The site on this DUF2513 domain-containing protein poses a mixed chemical problem. Exposed hydrophobic side chains lie among small polar groups, beside a positively charged helix end that runs into a loop. A binder has to cover the greasy parts while replacing the hydrogen bonds that the polar parts would otherwise make with water.

The target sequence is: MENFDFHNTKQPVLSSQFLSASHRSLFFQRLNDLTSYQQISPEYQAVLFILTSDDELYEKMGPYFSSDGFRSSDLFNETDFSGGYATIARAAADLFGQDYDTSLSGLVSSLDHDLFHTFLQALIIRKYGVNG

The starting minibinder is: PLTDEEKDIFAKAAIAVIREGGEASAEQLEKAIALADKVLENSEGISEEKLRNVRRYRRLMRRRLRELQ

Backbone model:
């Protein structure tokens, strides 16, 4: 009879990863535009991570996100998103606490591989903060 | 609760430990850790989410401080 040890001494380390060196660079560049307190706030970090991850997201979401917060109502009223981009932009607003009720089944069905991976990283950031 | 100045001191140290190449002196880290301890010891009315975030930054600051010594 084999002994087993329920004391799993290793917890998985949940840490986010930037998608590329250029994503990391743009993220920290734009982080400097926020106040010091906002720079360490997981909700600001998660939205910024999403919007700097993709050229279309950057161009469309960027004008609506600043040290004044996330103007998501204006974003969705003034901007057309294609396919899964609308879903991940709405999910970013939800991570910021703006109550769009993005469904889990919607995230799985609407996001392609790359956007889903980006969302998962942003979710880790929202819970634990950007990887230090 | 922390004053605005104390919040700024904490935030600057926290930023330094999450940025690639970020720098903070041992004195800056020690002061920020003490501010984190103050928040964690007087945590009434602070959400669990915010306390978790403070604990995470304190852990990162302690690690950086050990690397300097």
């Amino acid at each position: 009879m084999e002994n087993f040890d329920f004391h799993n001494t290793k917890q998985p380390v949940l840490s986010s990863q930037f998608l590329s060196a250029s994503h990391r660079s743009l993220f920290f560049q734009r982080l400097n535009d926020l106040t010091s307190y906002q720079q360490i706030s997981p909700e600001y970090q998660a939205v910024l991570f999403i919007l700097t991850s993709d050229d279309e997201l950057y161009e469309k979401m960027g004008p609506y996100f600043s040290s004044d917060g996330f103007r998501s109502s204006d974003l969705f009223n003034e901007t057309d998103f294609s396919g899964g981009y609308a879903t991940i932009a709405r999910a970013a607003a939800d991570l910021f606490g703006q109550d769009y009720d993005t469904s889990l089944s919607g995230l799985v069905s609407s996001l392609d591989h790359d956007l889903f991976h980006t969302f998962l990283q942003a979710l880790i950031i929202r819970k634990y903060g950007v990887n230090g | 609760p922390l004053t605005d100045e104390e919040k700024d001191i904490f935030a600057k140290a926290a930023i330094a430990v999450i940025r690639e190449g970020g720098e903070a002196s041992a004195e800056q880290l020690e002061k920020a850790i003490a501010l984190a301890d103050k928040v964690l010891e007087n945590s009434e009315g602070i959400s669990e989410e915010k306390l978790r975030n403070v604990r995470r930054y304190r852990r990162l600051m302690r690690r950086r401080l050990r690397e300097l010594q």

All structures here are computed, and every change in binding is a prediction rather than a measurement.

The binder presents helix 1 and the following loop to the target stretch from F28 to I40. Helix 3 also meets target I40 and reaches across to target R126 through V130. Each variant is made from the baseline, the best design so far, and compared with it.

## Variant 1: R19Q and E49K

Binder R19, in the loop, lies against target F28 and hydrogen-bonds to target N32, while E49 in helix 3 pairs with target R126. Predicted binding of the R19Q, E49K variant shows a loss relative to the baseline.

Q19 keeps the packing but not the hydrogen bond. K49 finds target E43, yet sits near the like charge of R126. Either mutation could be responsible, and neither is kept.

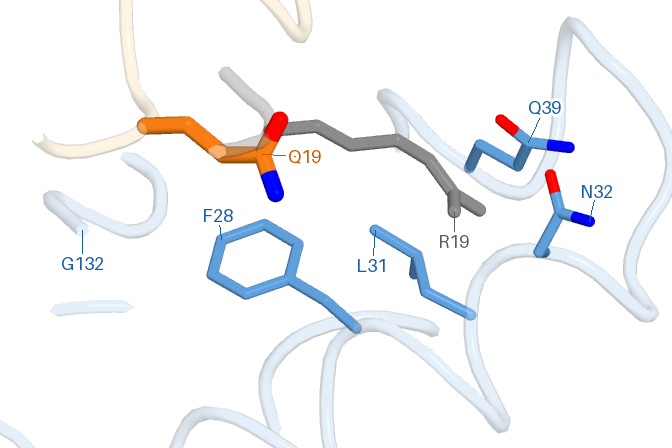
R19Q, with the old side chain gray, the new one orange, and target F28, L31, N32, Q39 and G132 blue. Dashes in these pictures mark polar contacts in a single prediction; the text counts only contacts that most of the models share.

## Variant 2: A14V

A14V enlarges a helix 1 alanine that rests on target I40. Predicted affinity worsens, so alanine stays.

Valine still touches I40, but binder R56 loses its contacts with target G129 and V130. The branched side chain may wedge the surfaces apart enough to disturb helix 3.

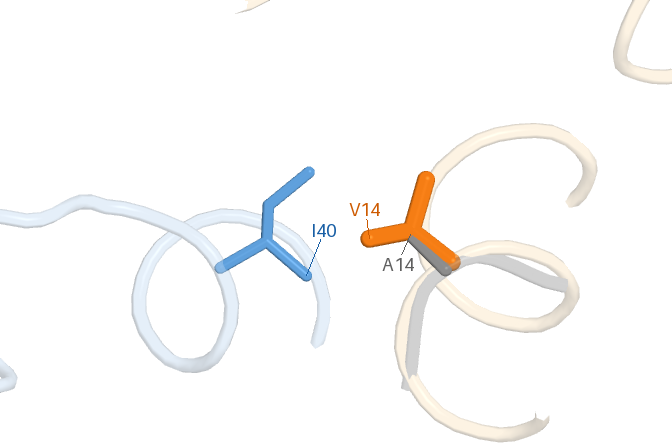
A14V beside target I40.

## Variant 3: D8V and E49K

D8 in helix 1 only grazes target S36, and binder E49 has its salt bridge to target R126. Together, D8V and E49K make this a far poorer predicted binder than the baseline.

The variant has no reliable modelled placement, so there are no new contacts to read. E49K also appears in variant 1, but neither pairing isolates it.

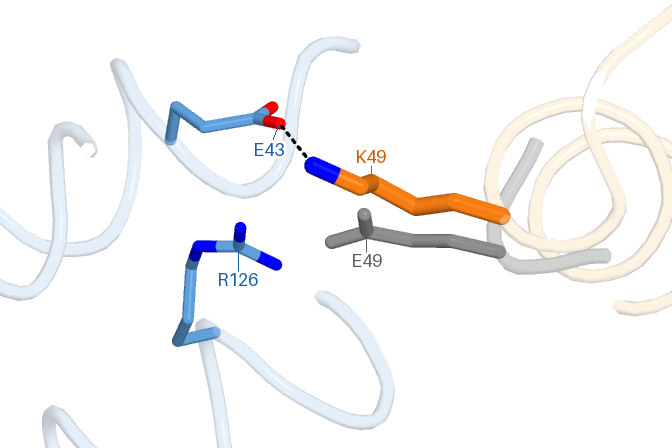
E49K with target E43 and R126.

## Variant 4: I15H

I15 in helix 1 lies across target Q39 and I40. The I15H mutation is predicted to be strongly detrimental to binding.

Again no dependable complex emerges. A rigid, polar ring may be hard to accommodate here, though there are no contacts to confirm that.

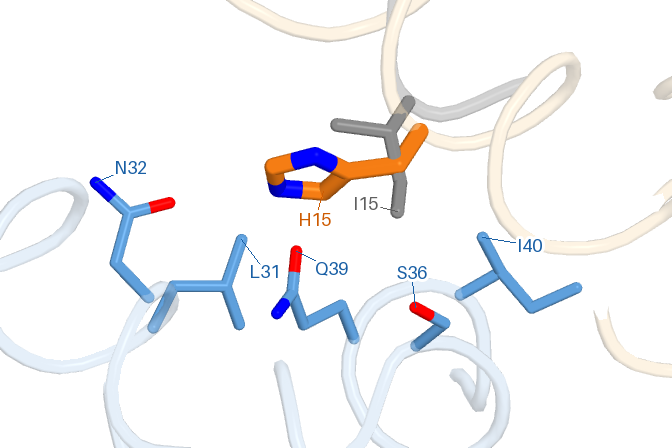
I15H among target L31, N32, S36, Q39 and I40.

## Variant 5: R52W and Y57W

In helix 3, R52 sits near the like charge of target K127, while Y57 covers target I40 and hydrogen-bonds to its backbone and to target Q45. With R52W and Y57W together, the computed verdict is a large loss.

W52 lies against target Y128. W57 still covers I40, but the tyrosine's hydrogen bonds disappear, as does the one from binder N53 to the I40 backbone. Added aromatic surface apparently cannot pay for those polar contacts, although the mutations are not separated.

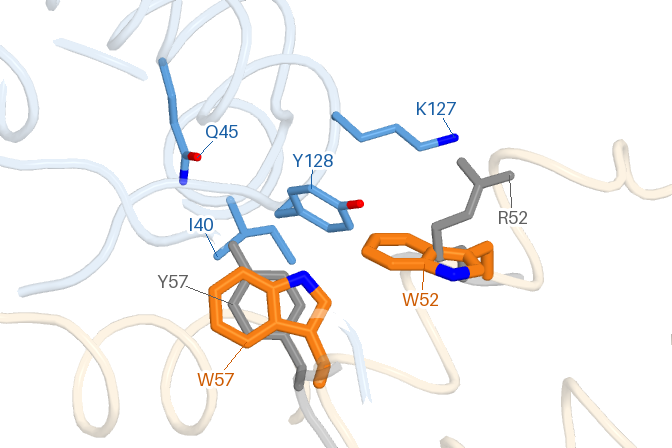
Y57W and R52W with target I40, Q45, K127 and Y128.

## Variant 6: R19F and R56A

Binder R19 engages target F28 and N32. R56 in helix 3 lies along target Y128 and G129, hydrogen-bonding to the backbone of target Y128 and V130. Combining R19F with R56A seems to hurt predicted binding badly.

The binder cannot be placed with confidence. Neither new side chain can donate a hydrogen bond, a plausible cause that cannot be assigned to one position.

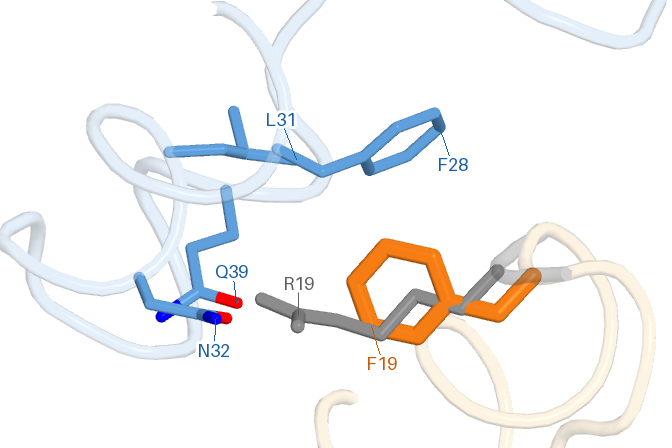
R19F with target F28, L31, N32 and Q39.

## Variant 7: E49D

E49D shortens the helix 3 acid that pairs with target R126. For binding, the predicted result is a gain, and this variant becomes the baseline.

D49 preserves the salt bridge, and neighbouring binder K50 gains a hydrogen bond to target Y37. The shorter side chain may let this part of the helix settle more favorably while keeping its charge.

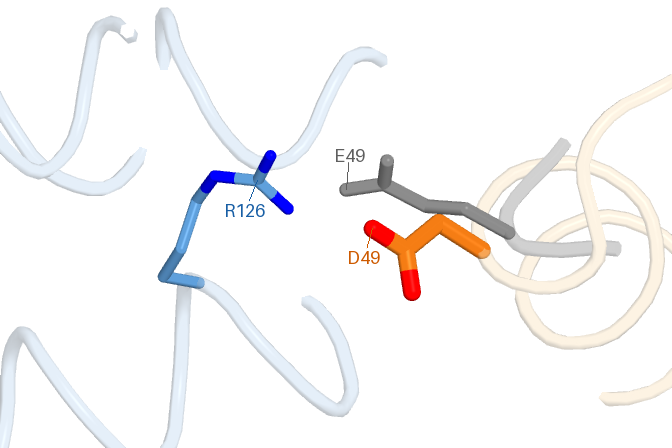
E49D beside target R126.

## Variant 8: R19L

In the new baseline, binder R19 leans on target F28 and hydrogen-bonds to its backbone and to target N32. With R19L, expected affinity falls sharply.

Leucine retains only the packing on F28. Since this mutation comes alone, it suggests that the arginine's polar head supplies something hydrophobic contact cannot.

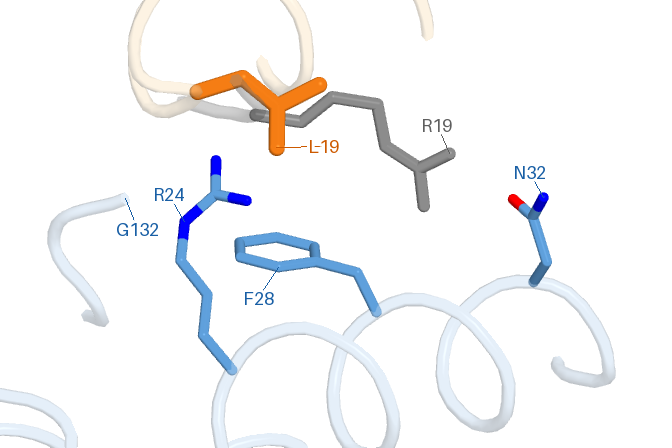
R19L with target R24, F28, N32 and G132.

## Variant 9: A11W

A11 in helix 1 sits against target S36 and I40. Relative to the baseline, A11W gives a much poorer predicted binder.

Tryptophan reaches target Y37 as well, but binder D8 loses its hydrogen bond to S36, binder K50 its bond to Y37, and binder I15 its contact with I40. The ring probably displaces its neighbours to make room.

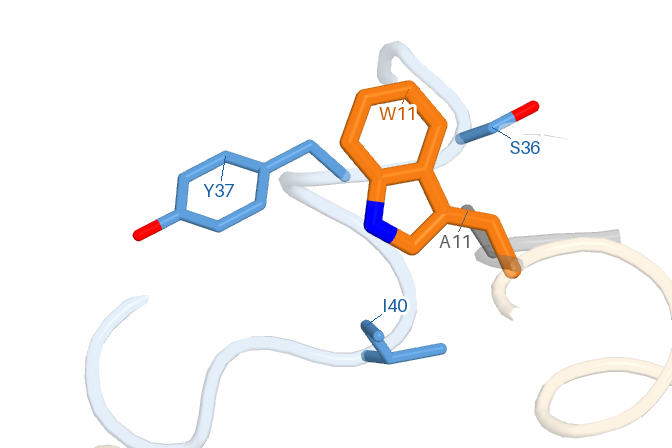
A11W against target S36, Y37 and I40.

## Variant 10: A14I

Binder A14 faces target I40 from helix 1. A14I is predicted to be highly detrimental to binding.

The I40 contact survives, but hydrogen bonds from binder K50 to target Y37 and from binder N53 to the I40 backbone do not. As with valine, the damage appears on helix 3, suggesting that branched bulk here shifts the whole binder.

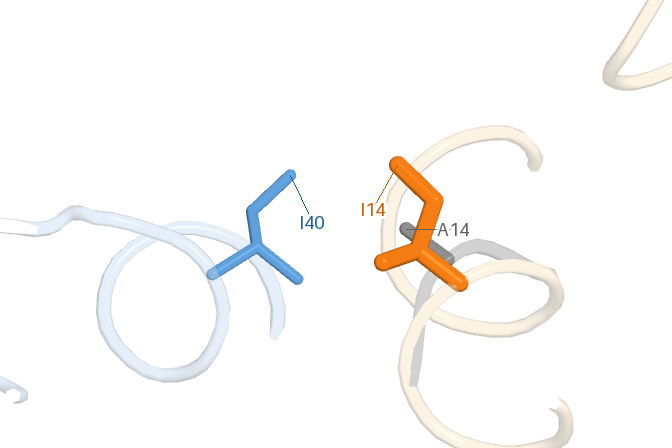
A14I beside target I40.

## Variant 11: D8Y

D8 in helix 1 hydrogen-bonds to target S36 in this baseline. For D8Y, the modelled verdict is a large loss.

Tyrosine merely rests on S36. Binder K7 gains contact with target Y37, while binder K50 loses its bond to that residue. Trading hydrogen bonds for packing looks like a poor exchange here.

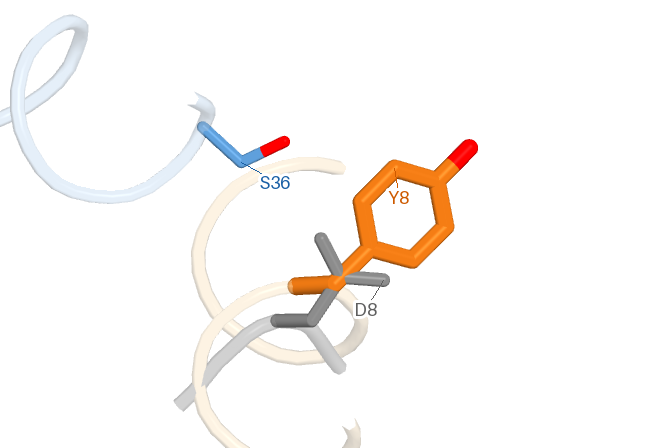
D8Y beside target S36.

## Variant 12: E20W

E20, in the binder loop, makes only glancing contact with target R24. The E20W change seems to hurt predicted binding greatly.

Tryptophan reaches target L14, outside the existing site, and binder K50 loses its bond to target Y37. Accommodating the ring may tilt the binder away from its other contacts.

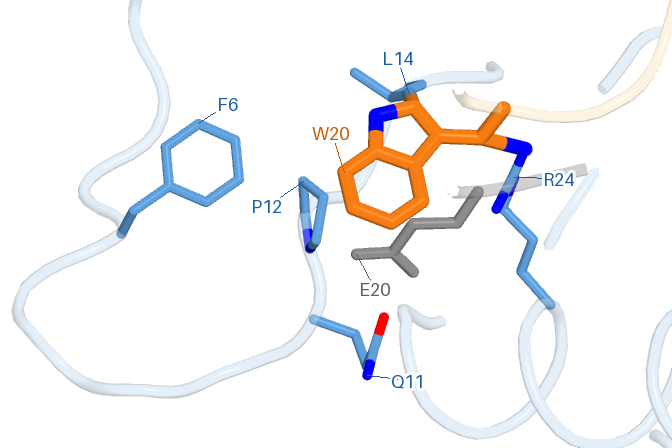
E20W with target F6, Q11, P12, L14 and R24.

## Variant 13: E20P

E20P replaces the same loop glutamate at the fringe of target R24. Computed binding shows a gain over the baseline, and P20 is carried forward with D49.

Proline nestles against target R24 and F28. Unlike tryptophan, it adds compact, local packing, and its restricted backbone may also steady the loop.

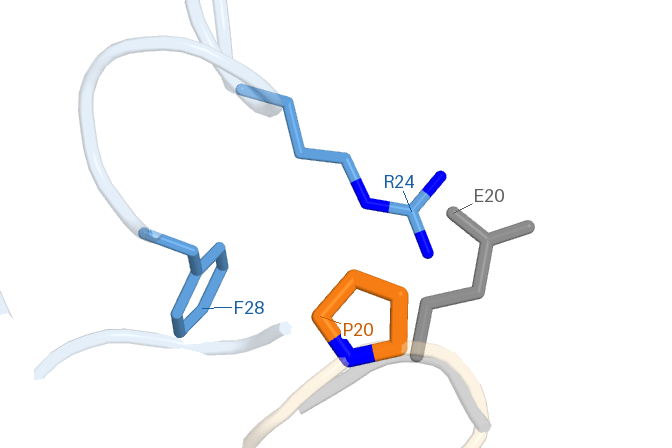
E20P with target R24 and F28.

## Variant 14: R19L beside P20

With proline next door, binder R19 still touches target F28 and hydrogen-bonds to its backbone and to target N32. R19L is made again, and predicted affinity worsens greatly.

Only the F28 packing remains. The proline apparently does not make the arginine's polar contacts dispensable.

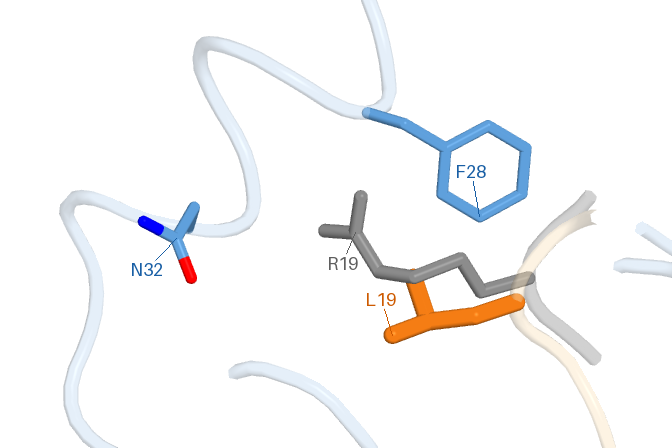
R19L with target F28 and N32.

## Variant 15: E30R

E30 lies on binder helix 2 and has no persistent contact with the target. E30R yields a predicted binder about equivalent to the baseline, and is not kept.

Arginine finds no lasting partner either, which probably explains why reversing the charge matters so little.

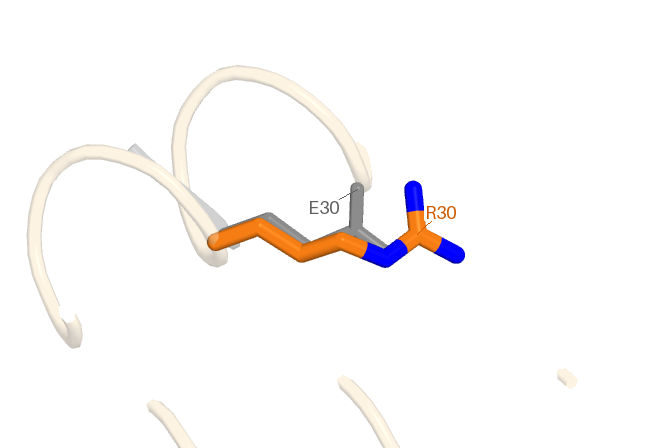
E30R, with no target residue near enough to be drawn.

## Variant 16: I15A and R63E

Binder I15 rests on target Q39 and I40, whereas R63 in helix 3 has no regular target partner. Applied together, I15A and R63E are predicted to benefit binding, and both join the baseline.

A15 sits against target S36 and Q39, and binder A11 gains target Y37. The gain comes even though binder R19 loses its contacts with target F28 and binder R56 its bond to target N131. A smaller residue may let helix 1 seat better. E63 still has no steady contact, but a longer-range charge effect is possible, so the credit belongs to the pair.

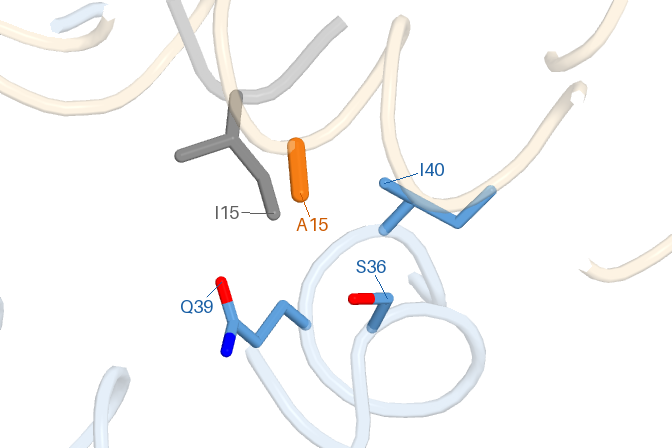
I15A with target S36, Q39 and I40.

## Variant 17: R56K

R56 in helix 3 touches target G129 and hydrogen-bonds to the backbone of target Y128 and V130. R56K conserves the charge, and the predicted verdict is a loss.

Lysine keeps those bonds but leaves G129. Binder D49 switches from target R126 to K127, and binder N53 lets go of target I40 and P42. Arginine's length and flat head probably help position the helix.

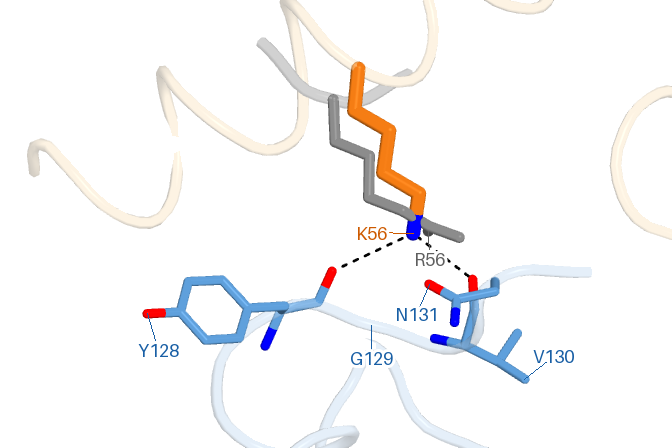
R56K with target Y128, G129, V130 and N131.

## Variant 18: K12Q and R52K

K12 in helix 1 just brushes target S36. Binder R52 now lies on target Y128 and hydrogen-bonds to the backbone of target K127, despite their like charges. K12Q with R52K seems to hurt predicted binding severely, and neither is kept.

Q12 remains marginal, while K52 has no stable hold on the target and binder D49 loses its bridge to target R126. The contacts point toward position 52, without isolating it.

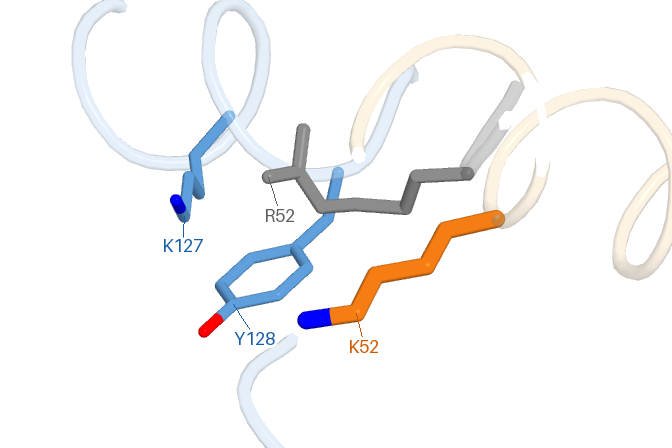
R52K with target K127 and Y128.

## What this target wants

The best design carries I15A, E20P, E49D and R63E, and is predicted to bind far better than the start, with a confidently modelled interface.

Its sequence is: PLTDEEKDIFAKAAAAVIRPGGEASAEQLEKAIALADKVLENSEGISEDKLRNVRRYRRLMRERLRELQ

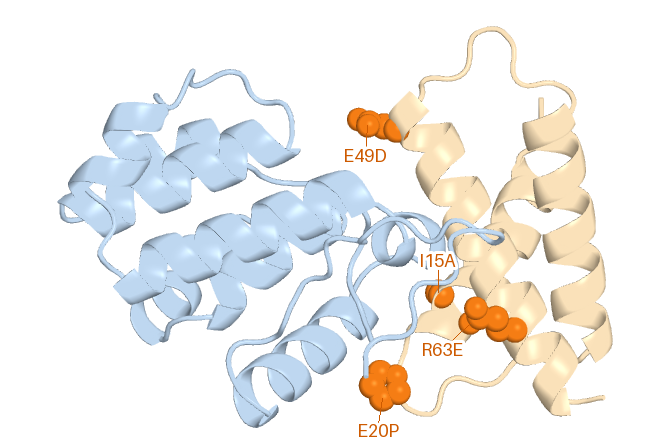
The whole final complex, with the target pale blue, the binder pale orange and side chains that differ from the start as orange spheres.

The predictions favor a low-profile helix 1 against target S36 through I40, with binder F10 covering I40 and alanines at 11, 14 and 15, the last tested only alongside R63E. In the binder loop they favor compact proline at 20, against target F28, and arginine at 19, whose hydrogen bond in the final model goes to target Q39.

On helix 3 they favor well-placed polar groups. Binder D49 pairs with target R126, and binder R52 and R56 hydrogen-bond to the target backbone between K127 and V130. Binder N53 and Y57 bond to the backbone of target I40, with Y57 also reaching target Q45.

They disfavor added bulk on the contact face of helix 1, tryptophan at binder position 20, and lysine in place of the helix 3 interface arginines, most clearly at 56. They also argue against giving up a hydrogen bond for hydrophobic contact alone, as at binder positions 8 and 19.